Client: The target is hydrogenase maturation factor HypC from Pseudomonadota: MCLAIPAKITALLPDGMAKVSLDGVSKVISVALIDDPAVGDYVVLHVGYALTKIDAEEAQRTLELLAEAGALAAPVPEGAA

The starting antibody Fv is: VH: QVQLQESGPGLVKPSETLSLTCTVSGFLDSFDEKHWVRQAPGKGLEWLGVIAPFDFTLYNTPFTSRLTISVDTSKNQFSLKLSSVTAADTAVYYCARIDWFGNVHWGQGTLVTVSS VL: EIVLTQSPDFQSVTPKEKVTITCRASQSVESVLHWYQQKPDQSPKLLIKHASTLVSGIPSRFSGSGSGTDFTLTINSLEAEDAATYYCQQDYSAEDTFGQGTKLEIK

Modelled complex:
Amino acid sequence: MCLAIPAKITALLPDGMAKVSLDGVSKVISVALIDDPAVGDYVVLHVGYALTKIDAEEAQRTLELLAEAGALAAPVPEGAA
Amino acid sequence: QVQLQESGPGLVKPSETLSLTCTVSGFLDSFDEKHWVRQAPGKGLEWLGVIAPFDFTLYNTPFTSRLTISVDTSKNQFSLKLSSVTAADTAVYYCARIDWFGNVHWGQGTLVTVSS
Amino acid sequence: EIVLTQSPDFQSVTPKEKVTITCRASQSVESVLHWYQQKPDQSPKLLIKHASTLVSGIPSRFSGSGSGTDFTLTINSLEAEDAATYYCQQDYSAEDTFGQGTKLEIK
């Protein structure tokens, strides 16, 4: 099962794609499900997609809690492509 | 053990197309980022481009008109084609993949010489 | 595009000494900056990710610091095997870029 983890959009890319920063790792993911995505927005990731925006303070608090617990990157399900 | 291996002709004539294949031992994850990087003799590393999830491609700006990166998951391979080559394209070409956790795996590199 | 400028281009160093290499980005990359080591005729090897996170299996004499535009790679107590070229790399922006490299040689 994938753990949904907050990530910050660092760059918008063509074709409904974006770069996000997730626990120190840059990822290319789809933002096709997000209304008006922008650099600096925090989003919740699932299976290579951003599902929704979240508040920056809530995102930072969640990331801090995950870091204290020994933060785990959510595994990406095999075969999603 | 080497997980990535570049293959292709080591000598390419000017104006022709340079074509390389990176073979991944084991499973080529569709969610990995698959990169090509090159290094001219005595020079630094130059990022060429990536193929990312959903077959999304992005190329370094000077190469957008000449570069094609593609993937064949059935063969656990991804490929580079660079058209209209000149002597300036002589370099060691590396394939690399970045997994979900940010681990980077490099091929050993293959020298491609562009010469008559 | 984000240009990464390393300093120095070249340094000749005595074993056991501390070495500092800098990388300056033309725009902020926050902490999305990585350090690679490359020995002659070898593929690049990731040392430090996300400015300061040591990659598993890399000796603890390597450390990284910085954020925004100014970054530093430090080698405490240099070993002979550390003779190599070092590159910073960012993947914050759409296109990845590498610094021009810093070559370390042992005296």

Consultant: All structures and binding effects here are computed, not measured.

Client: Numbering each chain sequentially, true or false: the VL Val32→His variant is predicted to bind less tightly than the starting design.

Consultant: False; it is predicted to bind more tightly and becomes the baseline. Valine only grazes target Ser21 and Ser26. Histidine rests against both and hydrogen-bonds to Ser21, so a larger, polar side chain seems to suit these serines.

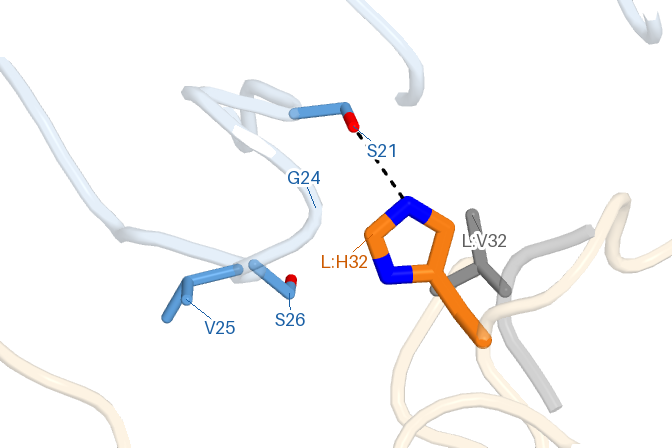
VL Val32→His, old side chain gray and new orange, with target Ser21 and Ser26 in blue. These views use one predicted model apiece and draw its polar contacts as dashes; the discussion ignores those that don't recur across predictions.

Client: Any binding penalty from VH Phe56→Ile?

Consultant: Yes, a large predicted one. Phenylalanine lies against target Leu13, Pro14, Met17 and Val28. The variant has no reliable bound model, perhaps because isoleucine cannot span this hydrophobic patch.

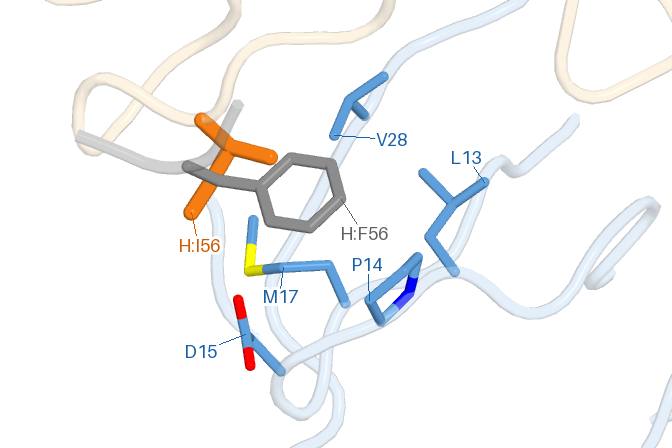
VH Phe56→Ile with target Leu13, Pro14, Met17 and Val28.

Client: Rate VH Phe56→Val: helps, hurts, or neutral?

Consultant: It hurts badly in the prediction, and the antibody again cannot be placed with confidence. Valine and isoleucine are both hydrophobic, so the patch probably needs the ring's breadth too.

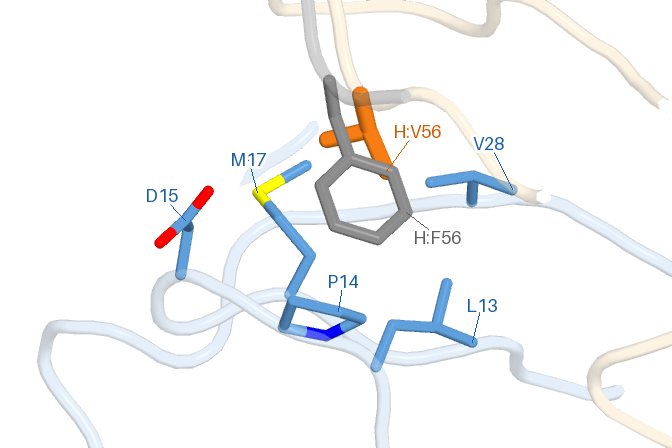
VH Phe56→Val with target Leu13, Pro14, Met17 and Val28.

Client: I need a binder at least as good as the baseline. Does VH Ala52→Ser with VL His32→Tyr clear that bar?

Consultant: No, it is predicted to fall far short. In the baseline, VH Ala52 touches target Val28 and VL His32 bonds to target Ser21. With no dependable structure, I cannot say which replacement is responsible.

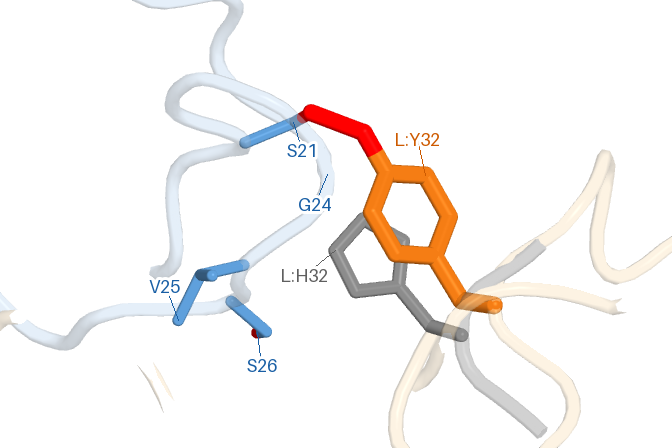
VL His32→Tyr with target Ser21 and Ser26.

Client: For my report, what is the expected effect of VL Tyr92→Arg?

Consultant: It is expected to diminish binding. Arginine keeps tyrosine's packing and backbone hydrogen bond with target Thr10 and adds a bond to that residue's backbone, while VH Trp100 gains contact with target Leu22. These contacts do not explain the decline.

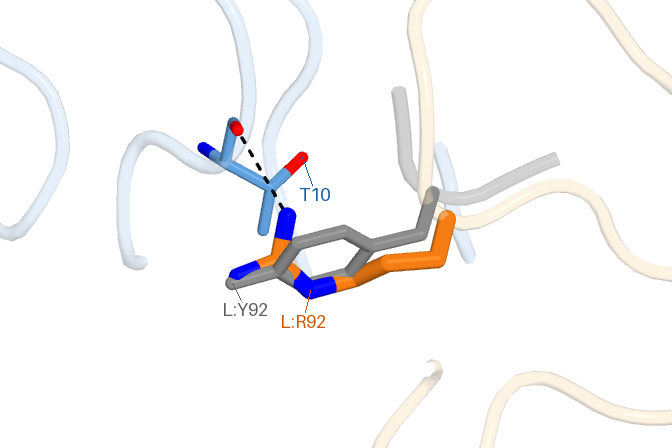
VL Tyr92→Arg beside target Thr10.

Client: True or false: VL Thr53→Glu with VL Tyr92→Phe weakens predicted binding.

Consultant: False; it is roughly equal, and the baseline stays. Neither residue at VL 53 steadily touches the target. Phenylalanine preserves the packing and backbone bond with target Thr10, suggesting that tyrosine's hydroxyl is dispensable.

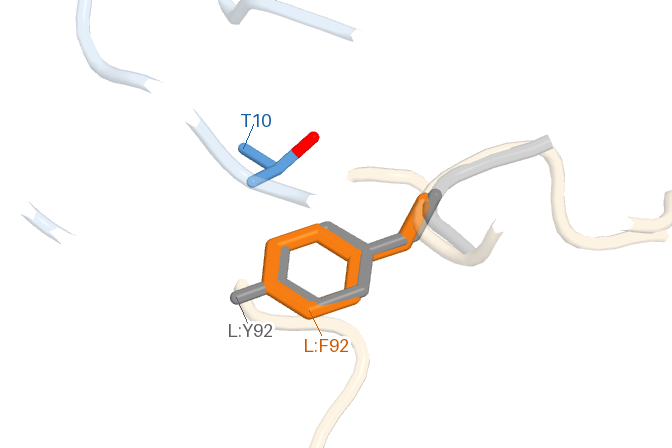
VL Tyr92→Phe beside target Thr10.

Client: Any binding penalty from VL Asp91→Arg?

Consultant: None predicted, and no bonus either, so aspartate stays. Packing against target Ser26 goes, but the backbone hydrogen bonds to target Lys19 and Ser26 survive, which may be why reversing the charge is tolerated.

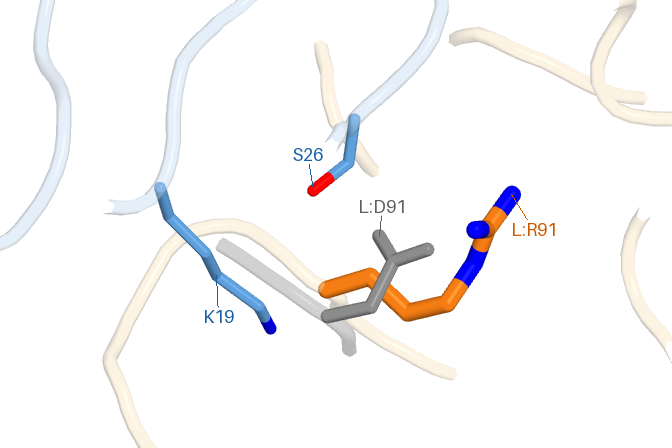
VL Asp91→Arg with target Lys19 and Ser26.

Client: Rate VH Phe54→Arg with VH Phe101→Tyr: helps, hurts, or neutral?

Consultant: Neutral as modelled, so neither is kept. VH Phe54 contacts target Met17, Ser30, Gly48 and Tyr49. Arginine retains only Tyr49 but adds a hydrogen bond to it, possibly compensating. Either ring at VH 101 merely skims target Val25 and Lys27.

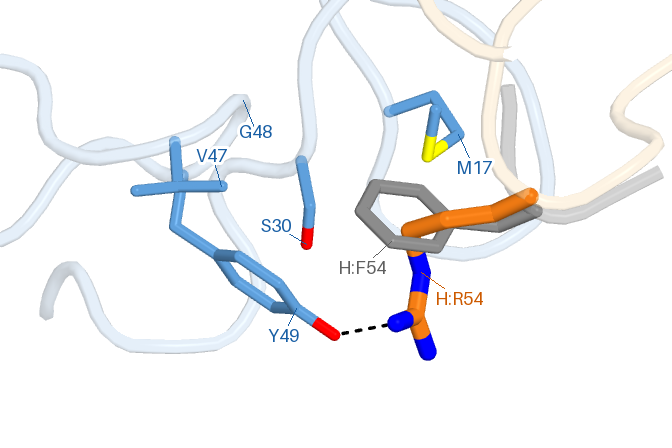
VH Phe54→Arg with target Met17, Ser30 and Tyr49.

Client: Does VH Leu58→Val at least match the baseline?

Consultant: No, its predicted binding falls far short, with no trustworthy bound arrangement. Leucine only brushes target Leu13 and Pro14, so its contacts hardly account for so large a loss.

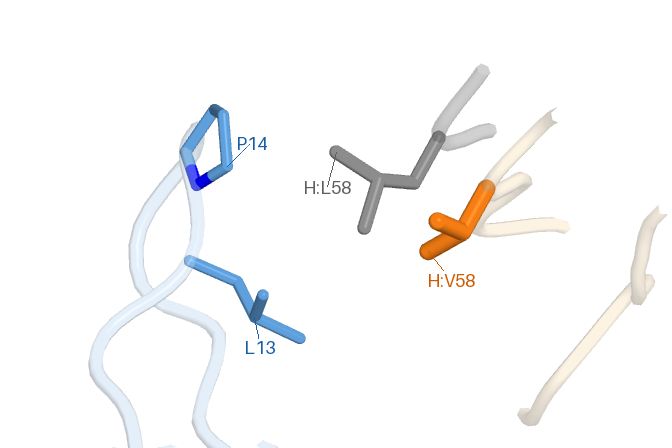
VH Leu58→Val with target Leu13 and Pro14.

Client: Briefly, what should I expect from VL Ala94→Gln?

Consultant: Expect weaker binding. Alanine sits lightly against target Ala11, Leu13 and Lys19, while glutamine presses more firmly on Leu13. The added contact brings no net benefit, and the cause is unclear.

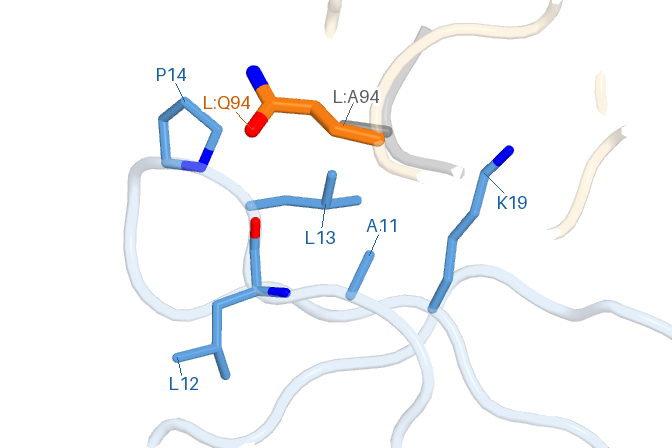
VL Ala94→Gln with target Ala11, Leu13 and Lys19.

Client: True or false: VH Phe54→Ile with VH Phe101→Met is modelled to bind less tightly than the baseline.

Consultant: True, far less, and no convincing complex emerges. VH Phe54 makes much more target contact than VH Phe101, so losing its ring is a plausible cause, but the two replacements are not separated.

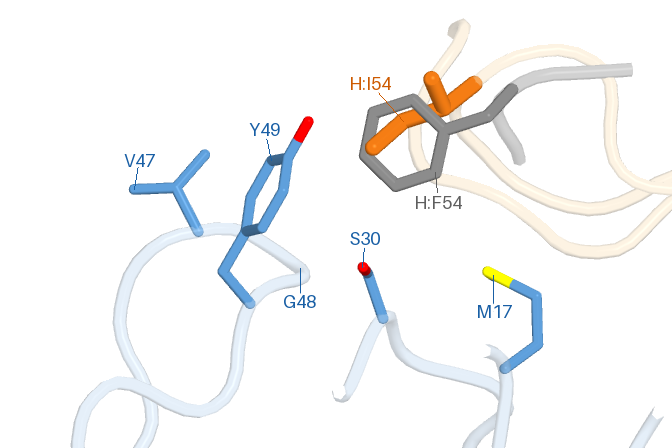
VH Phe54→Ile with target Met17, Ser30 and Tyr49.

Client: Any binding penalty from VH Glu33→Val with VH Trp100→Tyr?

Consultant: None; it is a predicted bonus, and both join the baseline. Glutamate's hydrogen bond to the backbone of target Val28 gives way to nonpolar contact between the two valines. Tyrosine keeps tryptophan's packing and backbone bond with target Lys27. This variant alone cannot divide the credit.

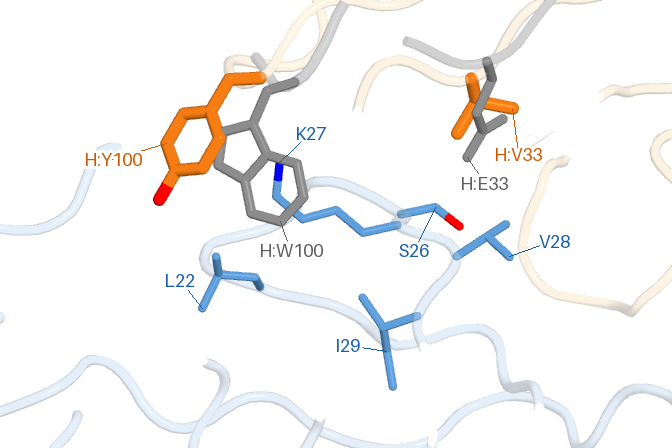
VH Glu33→Val and VH Trp100→Tyr with target Lys27 and Val28.

Client: How do you rate VH Tyr100→Glu with VL Tyr92→Lys?

Consultant: The pair hurts predicted binding severely. Glutamate loses the backbone bond and nearly all contact with target Lys27, while lysine keeps tyrosine's contacts with target Thr10. VL His32 also loses target Ser21 and Gly24 and picks up Thr10, so the disturbance appears to spread beyond the replaced residues.

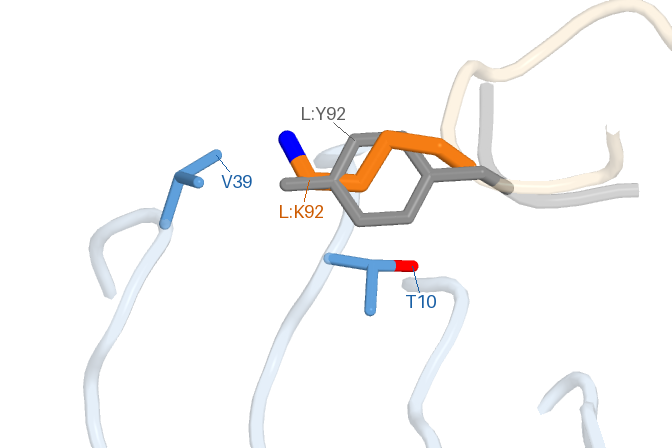
VL Tyr92→Lys with target Thr10 and Val39.

Client: Does VH Tyr100→Trp clear the bar set by the baseline?

Consultant: No, it is computed to fall short. Tryptophan keeps the contacts with target Lys27 and reaches target Leu22, but VH Val33 comes away from target Val28. Tyrosine is thus preferred alongside VH Val33, perhaps because its smaller ring allows a closer fit.

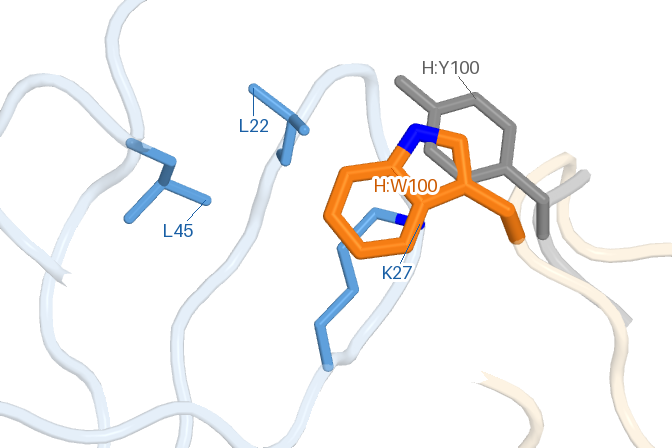
VH Tyr100→Trp with target Leu22 and Lys27.

Client: For my report, what is the expected effect of VH Gly102→Glu with VL Ser93→Thr?

Consultant: Binding is expected to diminish sharply, and the bound position is uncertain. In the baseline, glycine scarcely reaches target Val25, and serine's backbone bonds to target Lys19. Added bulk could distort either loop, though that is conjecture.

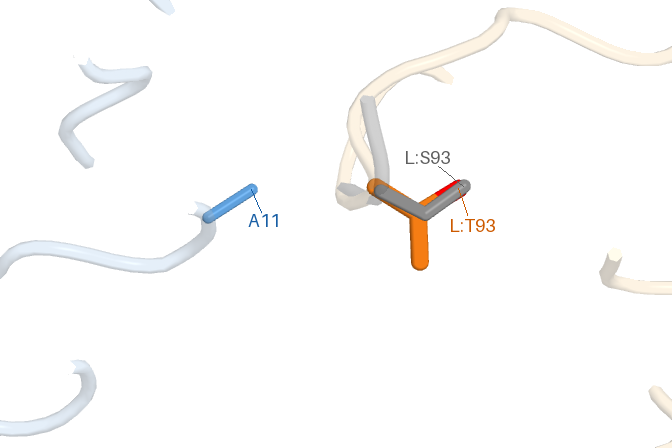
VL Ser93→Thr beside target Ala11.

Client: True or false: the VH Pro53→Ile variant is predicted to bind less tightly than the baseline.

Consultant: False; predicted binding is tighter, and this becomes the baseline. Like proline, isoleucine only grazes target Met17 and Val28, adding a light touch on Gly48. VH Leu58 settles against target Pro14, while VH Phe31 loses target Gly48 and VH Val33 loses target Val28. The gain may come from the loop adjusting once proline's constraint is gone.

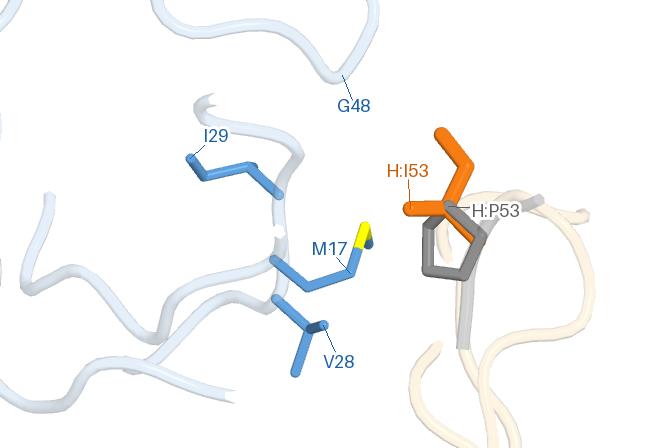
VH Pro53→Ile with target Met17, Val28 and Gly48.

Client: Any binding penalty from VL Asp91→His?

Consultant: Yes, a heavy one is predicted. The antibody shifts on the target, and VL 91 keeps its backbone bond to target Ser26 but loses its packing there and its bond to target Lys19. Since arginine is tolerated in an earlier baseline, the ring's shape is a likelier cause than the lost negative charge.

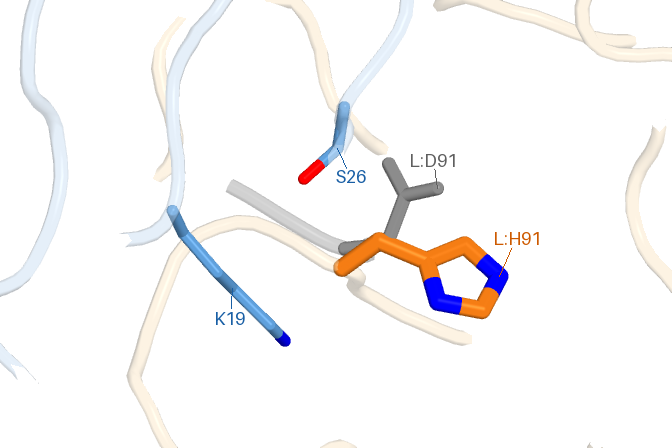
VL Asp91→His with target Lys19 and Ser26.

Client: Rate VL Asp91→Ser with VL Tyr92→Glu: helps, hurts, or neutral?

Consultant: It hurts, by the prediction. Serine keeps the backbone bond to target Lys19 but trades the packing and backbone bond with target Ser26 for a side-chain bond. Glutamate maintains the contacts with target Thr10, while VL His32 loses packing against target Gly24 and Ser26. Loosening around Ser26 may matter, though either replacement could be the cause.

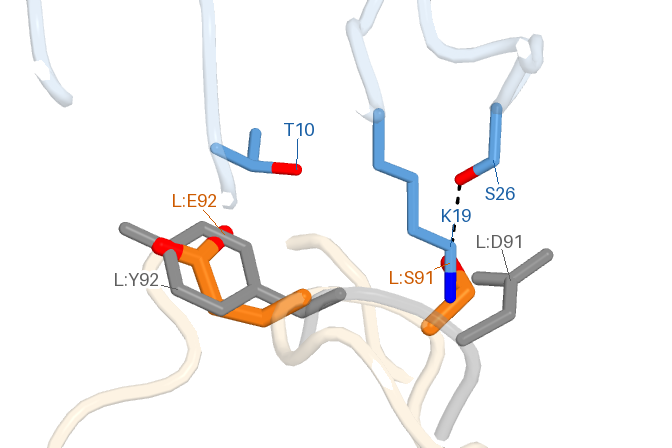
VL Asp91→Ser and VL Tyr92→Glu with target Thr10, Lys19 and Ser26.

Client: Which variant ranks best overall?

Consultant: The one carrying VL Val32→His, VH Glu33→Val, VH Trp100→Tyr and VH Pro53→Ile. It is predicted to bind far better than the start, with a confidently modelled interface: VH: QVQLQESGPGLVKPSETLSLTCTVSGFLDSFDVKHWVRQAPGKGLEWLGVIAIFDFTLYNTPFTSRLTISVDTSKNQFSLKLSSVTAADTAVYYCARIDYFGNVHWGQGTLVTVSS VL: EIVLTQSPDFQSVTPKEKVTITCRASQSVESHLHWYQQKPDQSPKLLIKHASTLVSGIPSRFSGSGSGTDFTLTINSLEAEDAATYYCQQDYSAEDTFGQGTKLEIK

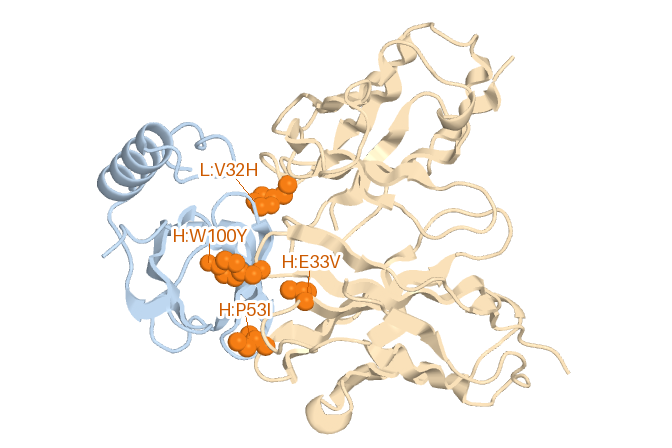
The whole final complex, target pale blue and binder pale orange, with side chains that differ from the start as orange spheres.

Client: What does this target want from a binder?

Consultant: In VH, the predictions favor Phe56 across target Leu13, Pro14, Met17 and Val28, supported by Leu58, with isoleucine over proline at 53. They favor VH Tyr100 against target Lys27, paired with VH Val33. VH 54, facing target Tyr49, suits phenylalanine and appears to tolerate arginine.

In VL, they favor His32 bonding to target Ser21, an aromatic ring at 92 against target Thr10, and a residue at 91 that preserves both backbone bonds to target Lys19 and Ser26. VL Glu30 and Asp96 form salt bridges with target Lys8 and Lys19, respectively, though no variant tests them.

The predictions argue against isoleucine or valine at VH 56, valine at VH 58, histidine at VL 91, arginine at VL 92 and glutamine at VL 94. Extra contact alone is no assurance of better predicted binding.